# Substitutions in a minibinder against a Solirubrobacter universal stress protein

The target is a universal stress protein family protein from Solirubrobacter.

Target sequence: MAAHVIVLANRTAAAPELIEALVHRGERGPIVATLVMPAGGPGTAERAVAHERLEGALMEWRRAGIKSCDGMVCDPHPLEALSEVWDPMRHDEVIVATLPGQSSRWIRADLPHAVARYTGVSVMHVVAHDPEEHVVTSPAPVHEKAPLGPLSVLAWGGRRS

Starting binder sequence: NVEILPEEEVLARLREAEELYEQKMAELNQALANGEVSEDDYARLANYYRSKYDLAVFQASRHATPELRAWIRRQYPEIDFDALDVGQ

Predicted starting complex, target first:
């Protein structure tokens, strides 16, 4: 059974460091990767730019051999964006890809820890650099989940049965 | 970056988050009692509902004036608002 990996990224979505991490992860077993891309802002122009970035990133992922991938542009707030997609009964792992510290609002706000807290799983943090900077990653969690079609009524915002 | 909304609307969003959280937890507790979810799945879903709740309260507070936001933070001491403030 494939691991369902959520990737939270915006400007780093096509970065070589992230793609390498995804390829390496796929070598340990099949994955289905979903790119969650926060928009740059609330307007239509910002969402259009994000959609172009998303499609370009997914094209690069597929070229690199990440066969099962998709994505969506979400709310500009990264935890809200994650919350639009995250399903605790379907998704297994999270990767957060950021620019380096001085360039990354997400590192300064400690986004990887906030995501770990929100999801309850270990988060792999990938820092995207120029080719001469190292990549930082965290261990993936070990946790088995049953497929949970019968629990769809328990999703946030679901109706009572 | 966020539009300030009338106090009444912010408070209504807080009530909606509270009611939904209570509803989802009640349904989850019933599912556990009925053998419809495992204890492991219960823990995952309970964390999910709590996280959705915390985020909903935080997001409503972003629409509040500074004074109302401070009041909200005092009413929800269980929520780590600073940890949620990642989007600026």
């Amino acid at each position: 059974m494939a691991a369902h990996v959520i990737v939270l990224a915006n400007r780093t979505a096509a970065a070589p460091e992230l793609i390498e991490a995804l390829v390496h992860r796929g070598e340990r077993g099949p994955i289905v990767a979903t790119l969650v891309m926060p928009a740059g802002g609330p307007g239509t122009a910002e969402r259009a730019v994000a959609h172009e970035r998303l499609e370009g990133a997914l094209m690069e992922w597929r070229r690199a051999g990440i066969k099962s991938c998709d994505g969506m542009v979400c709310d500009p707030h990264p935890l809200e964006a994650l919350s639009e997609v995250w399903d605790p009964m379907r998704h297994d792992e999270v990767i957060v890809a950021t620019l380096p510290g001085q360039s990354s609002r997400w590192i300064r706000a400690d986004l990887p820890h906030a995501v770990a807290r929100y999801t309850g799983v270990s988060v792999m943090h990938v820092v995207a650099h120029d080719p001469e900077e190292h990549v930082v990653t965290s261990p993936a969690p070990v946790h088995e989940k049953a497929p949970l079609g019968p629990l769809s009524v328990l999703a946030w915002g679901g109706r009572r049965s | 970056n966020v539009e300030i909304l009338p106090e009444e609307e912010v408070l209504a969003r807080l009530r909606e988050a509270e009611e939904l959280y209570e509803q989802k937890m009640a349904e989850l507790n019933q599912a556990l009692a009925n053998g419809e979810v495992s204890e492991d799945d219960y823990a995952r879903l309970a964390n999910y509902y709590r996280s959705k709740y915390d985020l909903a309260v935080f997001q409503a507070s972003r629409h509040a004036t500074p004074e109302l936001r401070a009041w909200i933070r005092r009413q929800y001491p269980e929520i780590d608002f600073d940890a949620l403030d990642v989007g600026q």

Every structure and outcome here is computed, and none has been measured.

## Trial 1: N to H at position 47

Binder N47, in helix 2, hydrogen-bonds to the backbone of target Y118. With histidine, the design scores above the start and becomes the running best. H47 keeps that bond, adds one to the backbone of target R117 and rests against G120. The ring probably reaches this stretch of backbone better than the smaller amide.

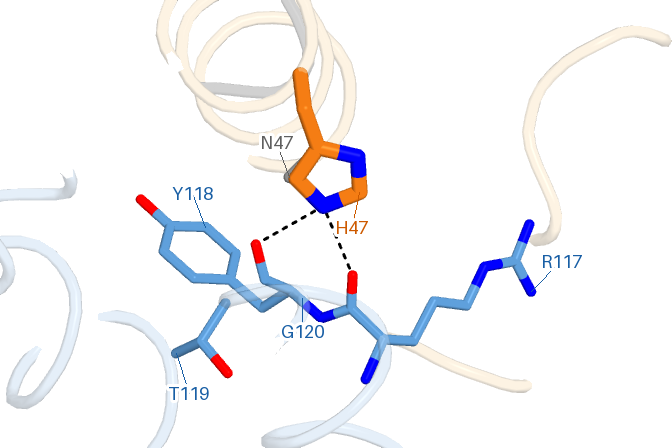
N to H at position 47, old side chain gray and new orange, with target R117, Y118, T119 and G120 in blue. Each close-up shows one of several predicted models, with close polar atoms joined by dashes; the text counts only contacts that most of the models share.

## Trial 2: R to F at position 62

Binder R62, in helix 2, only grazes target H77. Phenylalanine scores below the running best and is dropped. F62 finds no lasting partner, although binder E27 gains contact with target R160. Leaving a hydrophobic ring unpaired may be the cost.

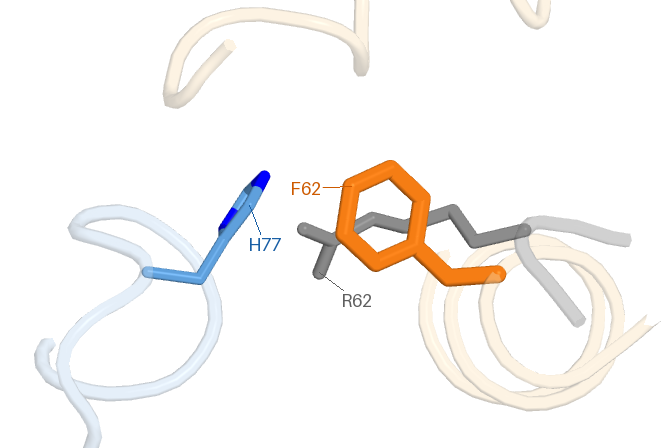
R to F at position 62, with target H77.

## Trial 3: E to K at position 27

In helix 1, binder E27 brushes target V153. The charge reversal scores about level with the running best and is not kept. K27 makes no stable target contact, suggesting that charge here matters little.

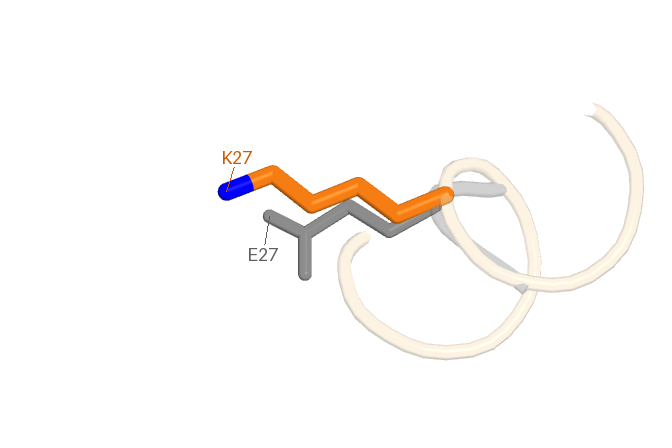
E to K at position 27, with the old binder overlaid on the new pose and no target residue near enough to draw.

## Trial 4: D to S at position 40

Binder D40, in helix 2, has no consistent contact with the target. Serine makes no real difference, so D40 stays. S40 is equally unengaged, and new contacts from binder E27 and E36 to target R160 bring no evident benefit.

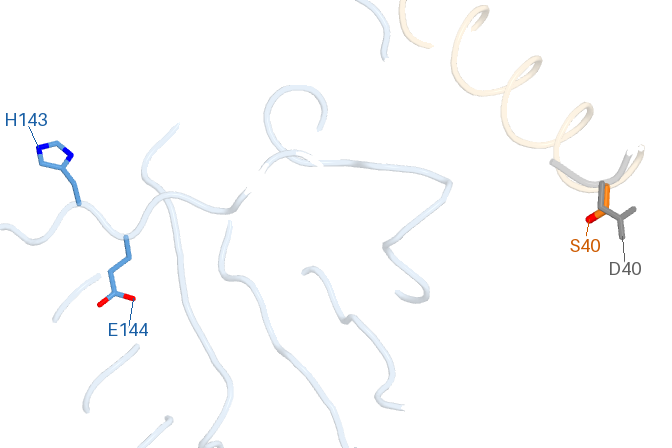
D to S at position 40, with target H143 and E144.

## Trial 5: Y to R at position 48

Binder Y48, in helix 2, lies against target W86, P88 and W156. Arginine scores far below the running best and is discarded. R48 hydrogen-bonds to the W86 backbone and meets target D87 and P88, but the pose shifts. Binder L20 and K24 lose W156, and K24 loses its bond to the backbone of target A155. A long, charged side chain may unsettle this largely nonpolar patch.

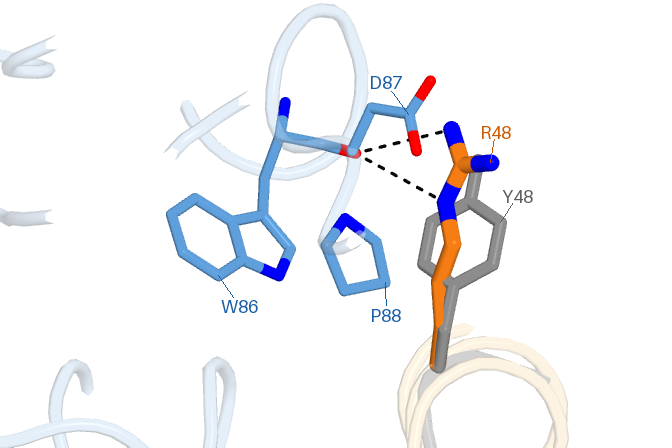
Y to R at position 48, with the old binder overlaid on the new pose and target W86, D87 and P88.

## Trial 6: E to T at position 27

Threonine replaces binder E27, which sits at the edge of target V153. The design scores on a par with the running best, which stands. T27 has no regular target partner, again suggesting a peripheral position.

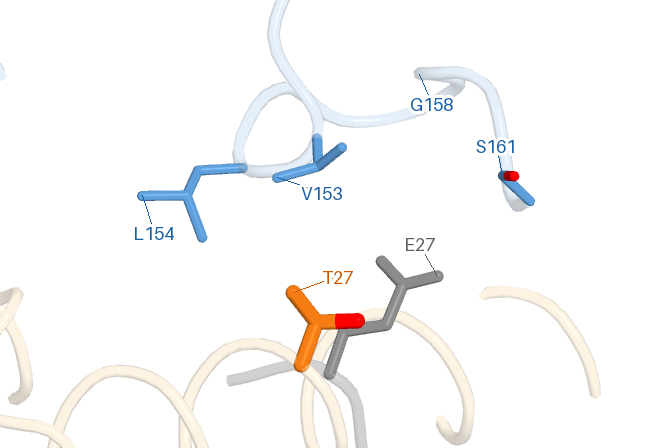
E to T at position 27, with target V153, L154, G158 and S161.

## Trial 7: Y to N at position 48

A short amide replaces the ring of binder Y48, which contacts target W86, P88 and W156. This scores about even with the running best, and Y48 stays. N48 retains only P88. An aromatic ring thus appears dispensable, and asparagine may be small enough to avoid the disruption seen with arginine.

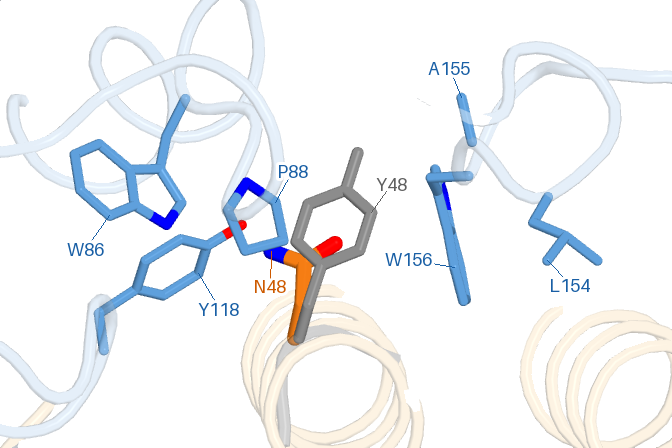
Y to N at position 48, with target W86, P88, Y118 and W156.

## Trial 8: V to Q at position 86

Binder V86, in a loop near the C terminus, nestles against target L79, A109 and L111. Glutamine scores far below the running best and is rejected. Q86 merely skims target A109 and D110. Its polar amide is probably a poor match for this hydrophobic surface.

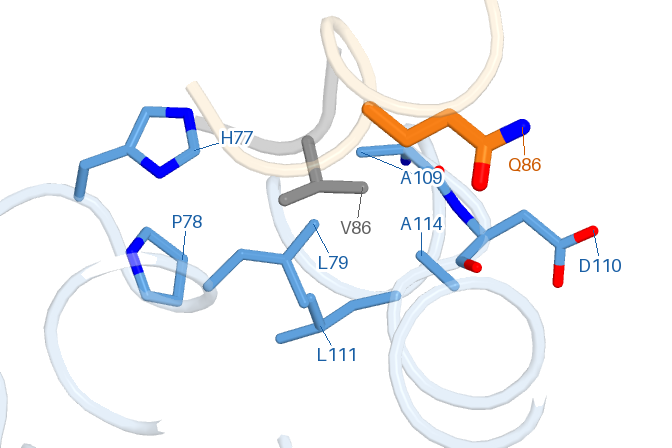
V to Q at position 86, with target L79, A109, D110 and L111.

## Trial 9: R to M at position 44 and Y to Q at position 48

In helix 2, binder R44 lightly touches target P88 and M89, while binder Y48 covers target W86, P88 and W156. The pair scores far below the running best, and neither is kept. M44 remains marginal. Q48 bonds to the W86 backbone and keeps P88, while binder L55 loses target Y118. Glutamine shares that backbone bond with R48, hinting at an unfavorable placement, but its effect cannot be separated from that of M44.

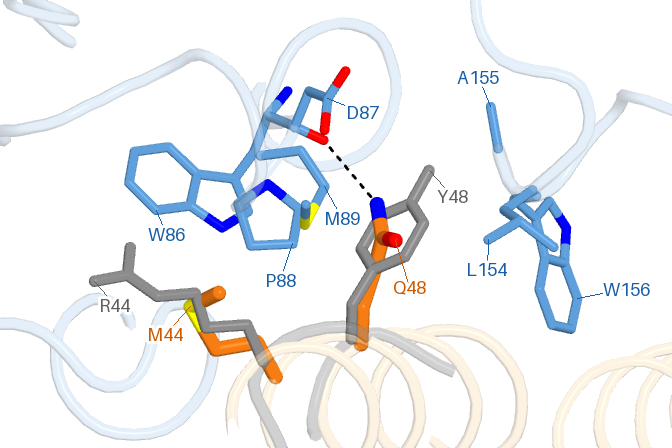
R to M at position 44 and Y to Q at position 48, with target W86, P88, M89 and W156.

## Trial 10: V to Y at position 86

Tyrosine takes the place of binder V86 against target L79, A109 and L111. The result scores below the running best, so valine remains. Y86 keeps those partners and adds target H77, P78 and A114, while binder E27 gains target R160. Broader contact does not help here. The ring may preserve the nonpolar packing that glutamine loses, yet fit less comfortably than valine.

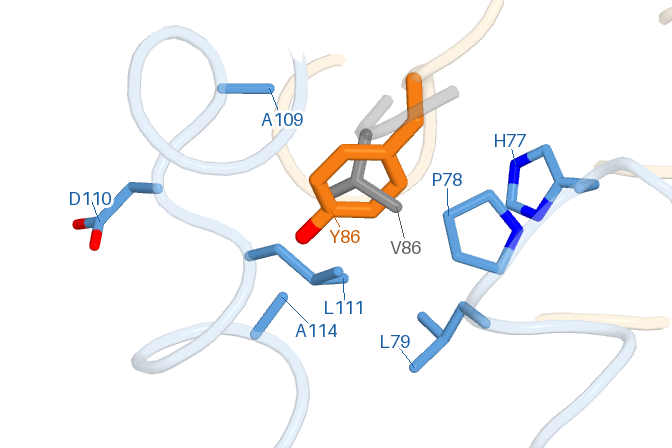
V to Y at position 86, with target H77, P78, L79, A109, L111 and A114.

## Trial 11: V to Y at position 86 and G to S at position 87

Binder V86 contacts target L79, A109 and L111, and its loop neighbor G87 grazes target H77 and P78. Together the substitutions score far below the running best and are dropped. Y86 now holds only A109, S87 brushes H77, and binder L55 loses L79. New contacts from binder E27 and E36 to target R160 do not compensate. Since tyrosine alone costs less, glycine's flexibility may help the loop accommodate the ring.

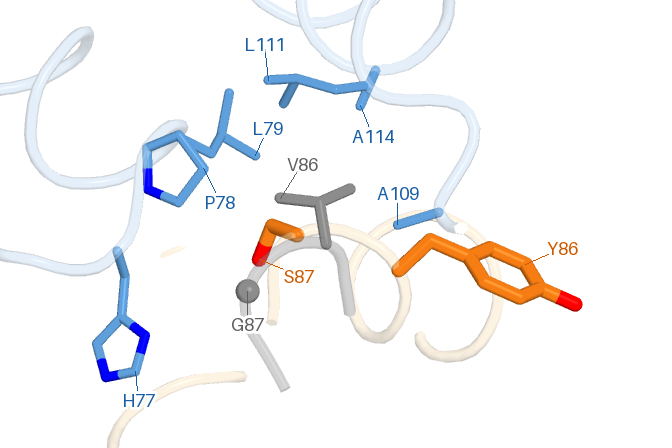
V to Y at position 86 and G to S at position 87, with target H77, P78, L79 and A109.

## Trial 12: D to L at position 41 and R to Q at position 44

Binder D41, in helix 2, leans on target M89, and binder R44 skims target P88 and M89. This variant scores far below the running best and is set aside. L41 scarcely reaches M89, and Q44 only brushes target P88, H143 and E144, although binder Q59 gains target H77 and E80. Looser packing at M89 may contribute, but neither substitution is tested alone.

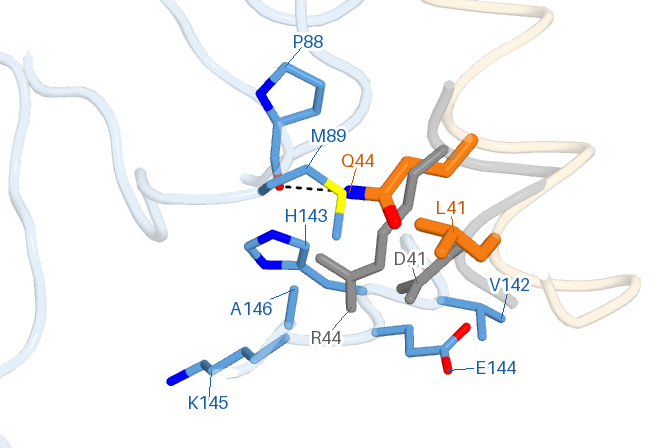
D to L at position 41 and R to Q at position 44, with target P88, M89, H143 and E144.

## Trial 13: L to I at position 55 and Q to D at position 88

Binder L55, in helix 2, sits against target L79, E80 and Y118, while the binder's terminal Q88 makes a backbone hydrogen bond to target R105. The combination scores far below the running best and is not carried forward. I55 keeps the same partners, and D88 forms a salt bridge with R105. These contacts do not explain the drop.

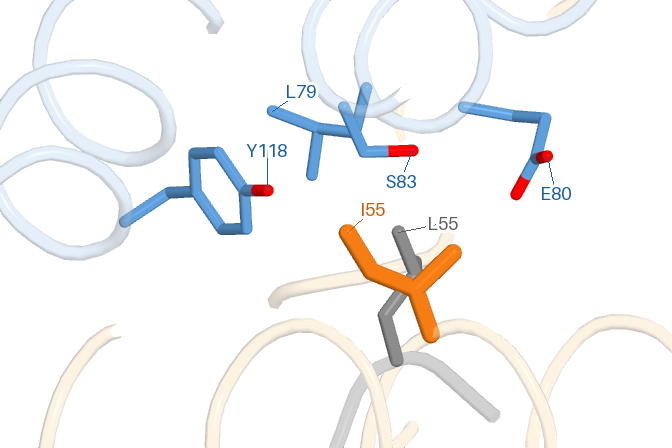
L to I at position 55, with target L79, E80, S83 and Y118.

## Trial 14: H to N at position 47 and Y to F at position 48

Binder H47 bonds to the backbone of target R117 and Y118 and touches G120, while binder Y48 meets target W86, P88 and W156. Changing both scores far below the running best, which stands. N47 keeps only the Y118 bond, and F48 loses W156. The pose shifts, with binder K24 releasing target A155 and W156, and binder Y49 losing its bond to target L154. Undoing trial 1 probably contributes, while the cost of removing the tyrosine hydroxyl is less certain.

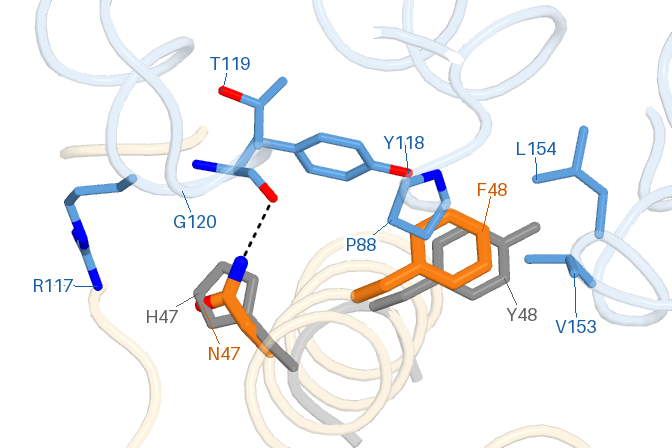
H to N at position 47 and Y to F at position 48, with target P88, R117, Y118 and G120.

## Trial 15: Q to M at position 59 and L to M at position 84

Binder Q59, in helix 2, makes glancing contact with target H77 and E80, as binder loop residue L84 does with target H77 and L79. The pair scores above the running best, and both are kept. M59 settles against H77 and E80, while M84 rests on L79 and makes a backbone hydrogen bond to H77. Binder L55 gives up E80. Flexible, nonpolar methionines may fit this surface more closely, though neither can be credited alone.

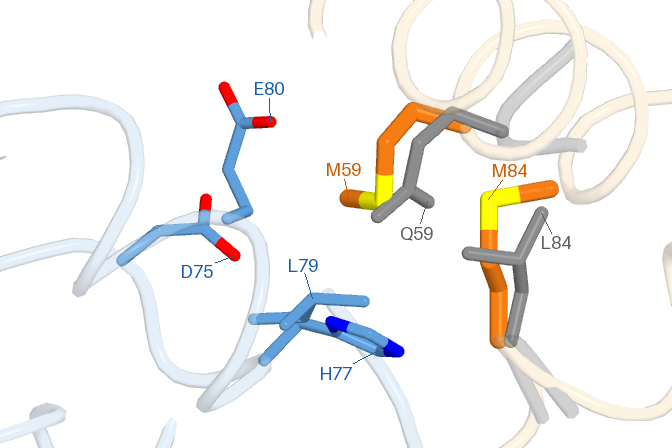
Q to M at position 59 and L to M at position 84, with target D75, H77, L79 and E80.

## The final design

The overall best comes from trial 15, carries H47, M59 and M84, and scores far above the start, with a confidently predicted interface.

Final binder sequence: NVEILPEEEVLARLREAEELYEQKMAELNQALANGEVSEDDYARLAHYYRSKYDLAVFMASRHATPELRAWIRRQYPEIDFDAMDVGQ

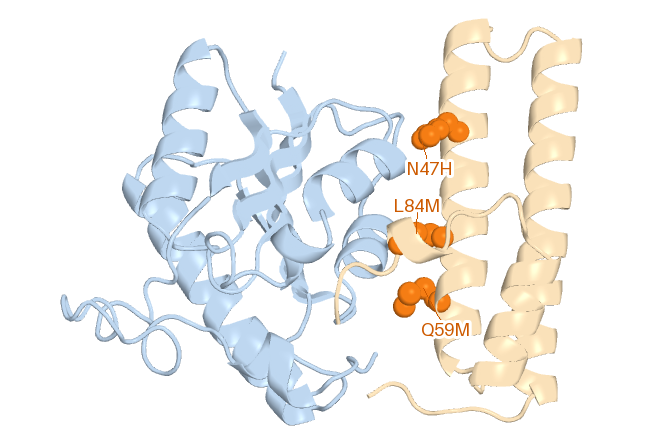
The final complex, target pale blue and binder pale orange, with side chains that differ from the start as orange spheres.

## What this target wants from a binder

The predictions favor an interface carried by helix 2 and the C-terminal loop. Along the helix, binder H47, S51 and K52 supply hydrogen bonds to the target backbone at R117, Y118 and S83, with histidine preferred over asparagine at 47. Binder D41 and L45 meet target M89, and binder Y48 covers target W86 and P88.

Around target H77, L79 and L111, the models favor nonpolar binder side chains: L55, F58, the M59 and M84 pair, and a compact V86. Binder D80 adds a salt bridge to target R117, while binder positions 27 and 40 tolerate the substitutions tried.

The predictions argue against glutamine or tyrosine at 86, phenylalanine at 62 and arginine at 48, where asparagine is tolerated. They also disfavor the pairs M44 with Q48, Y86 with S87, L41 with Q44, I55 with D88, and N47 with F48.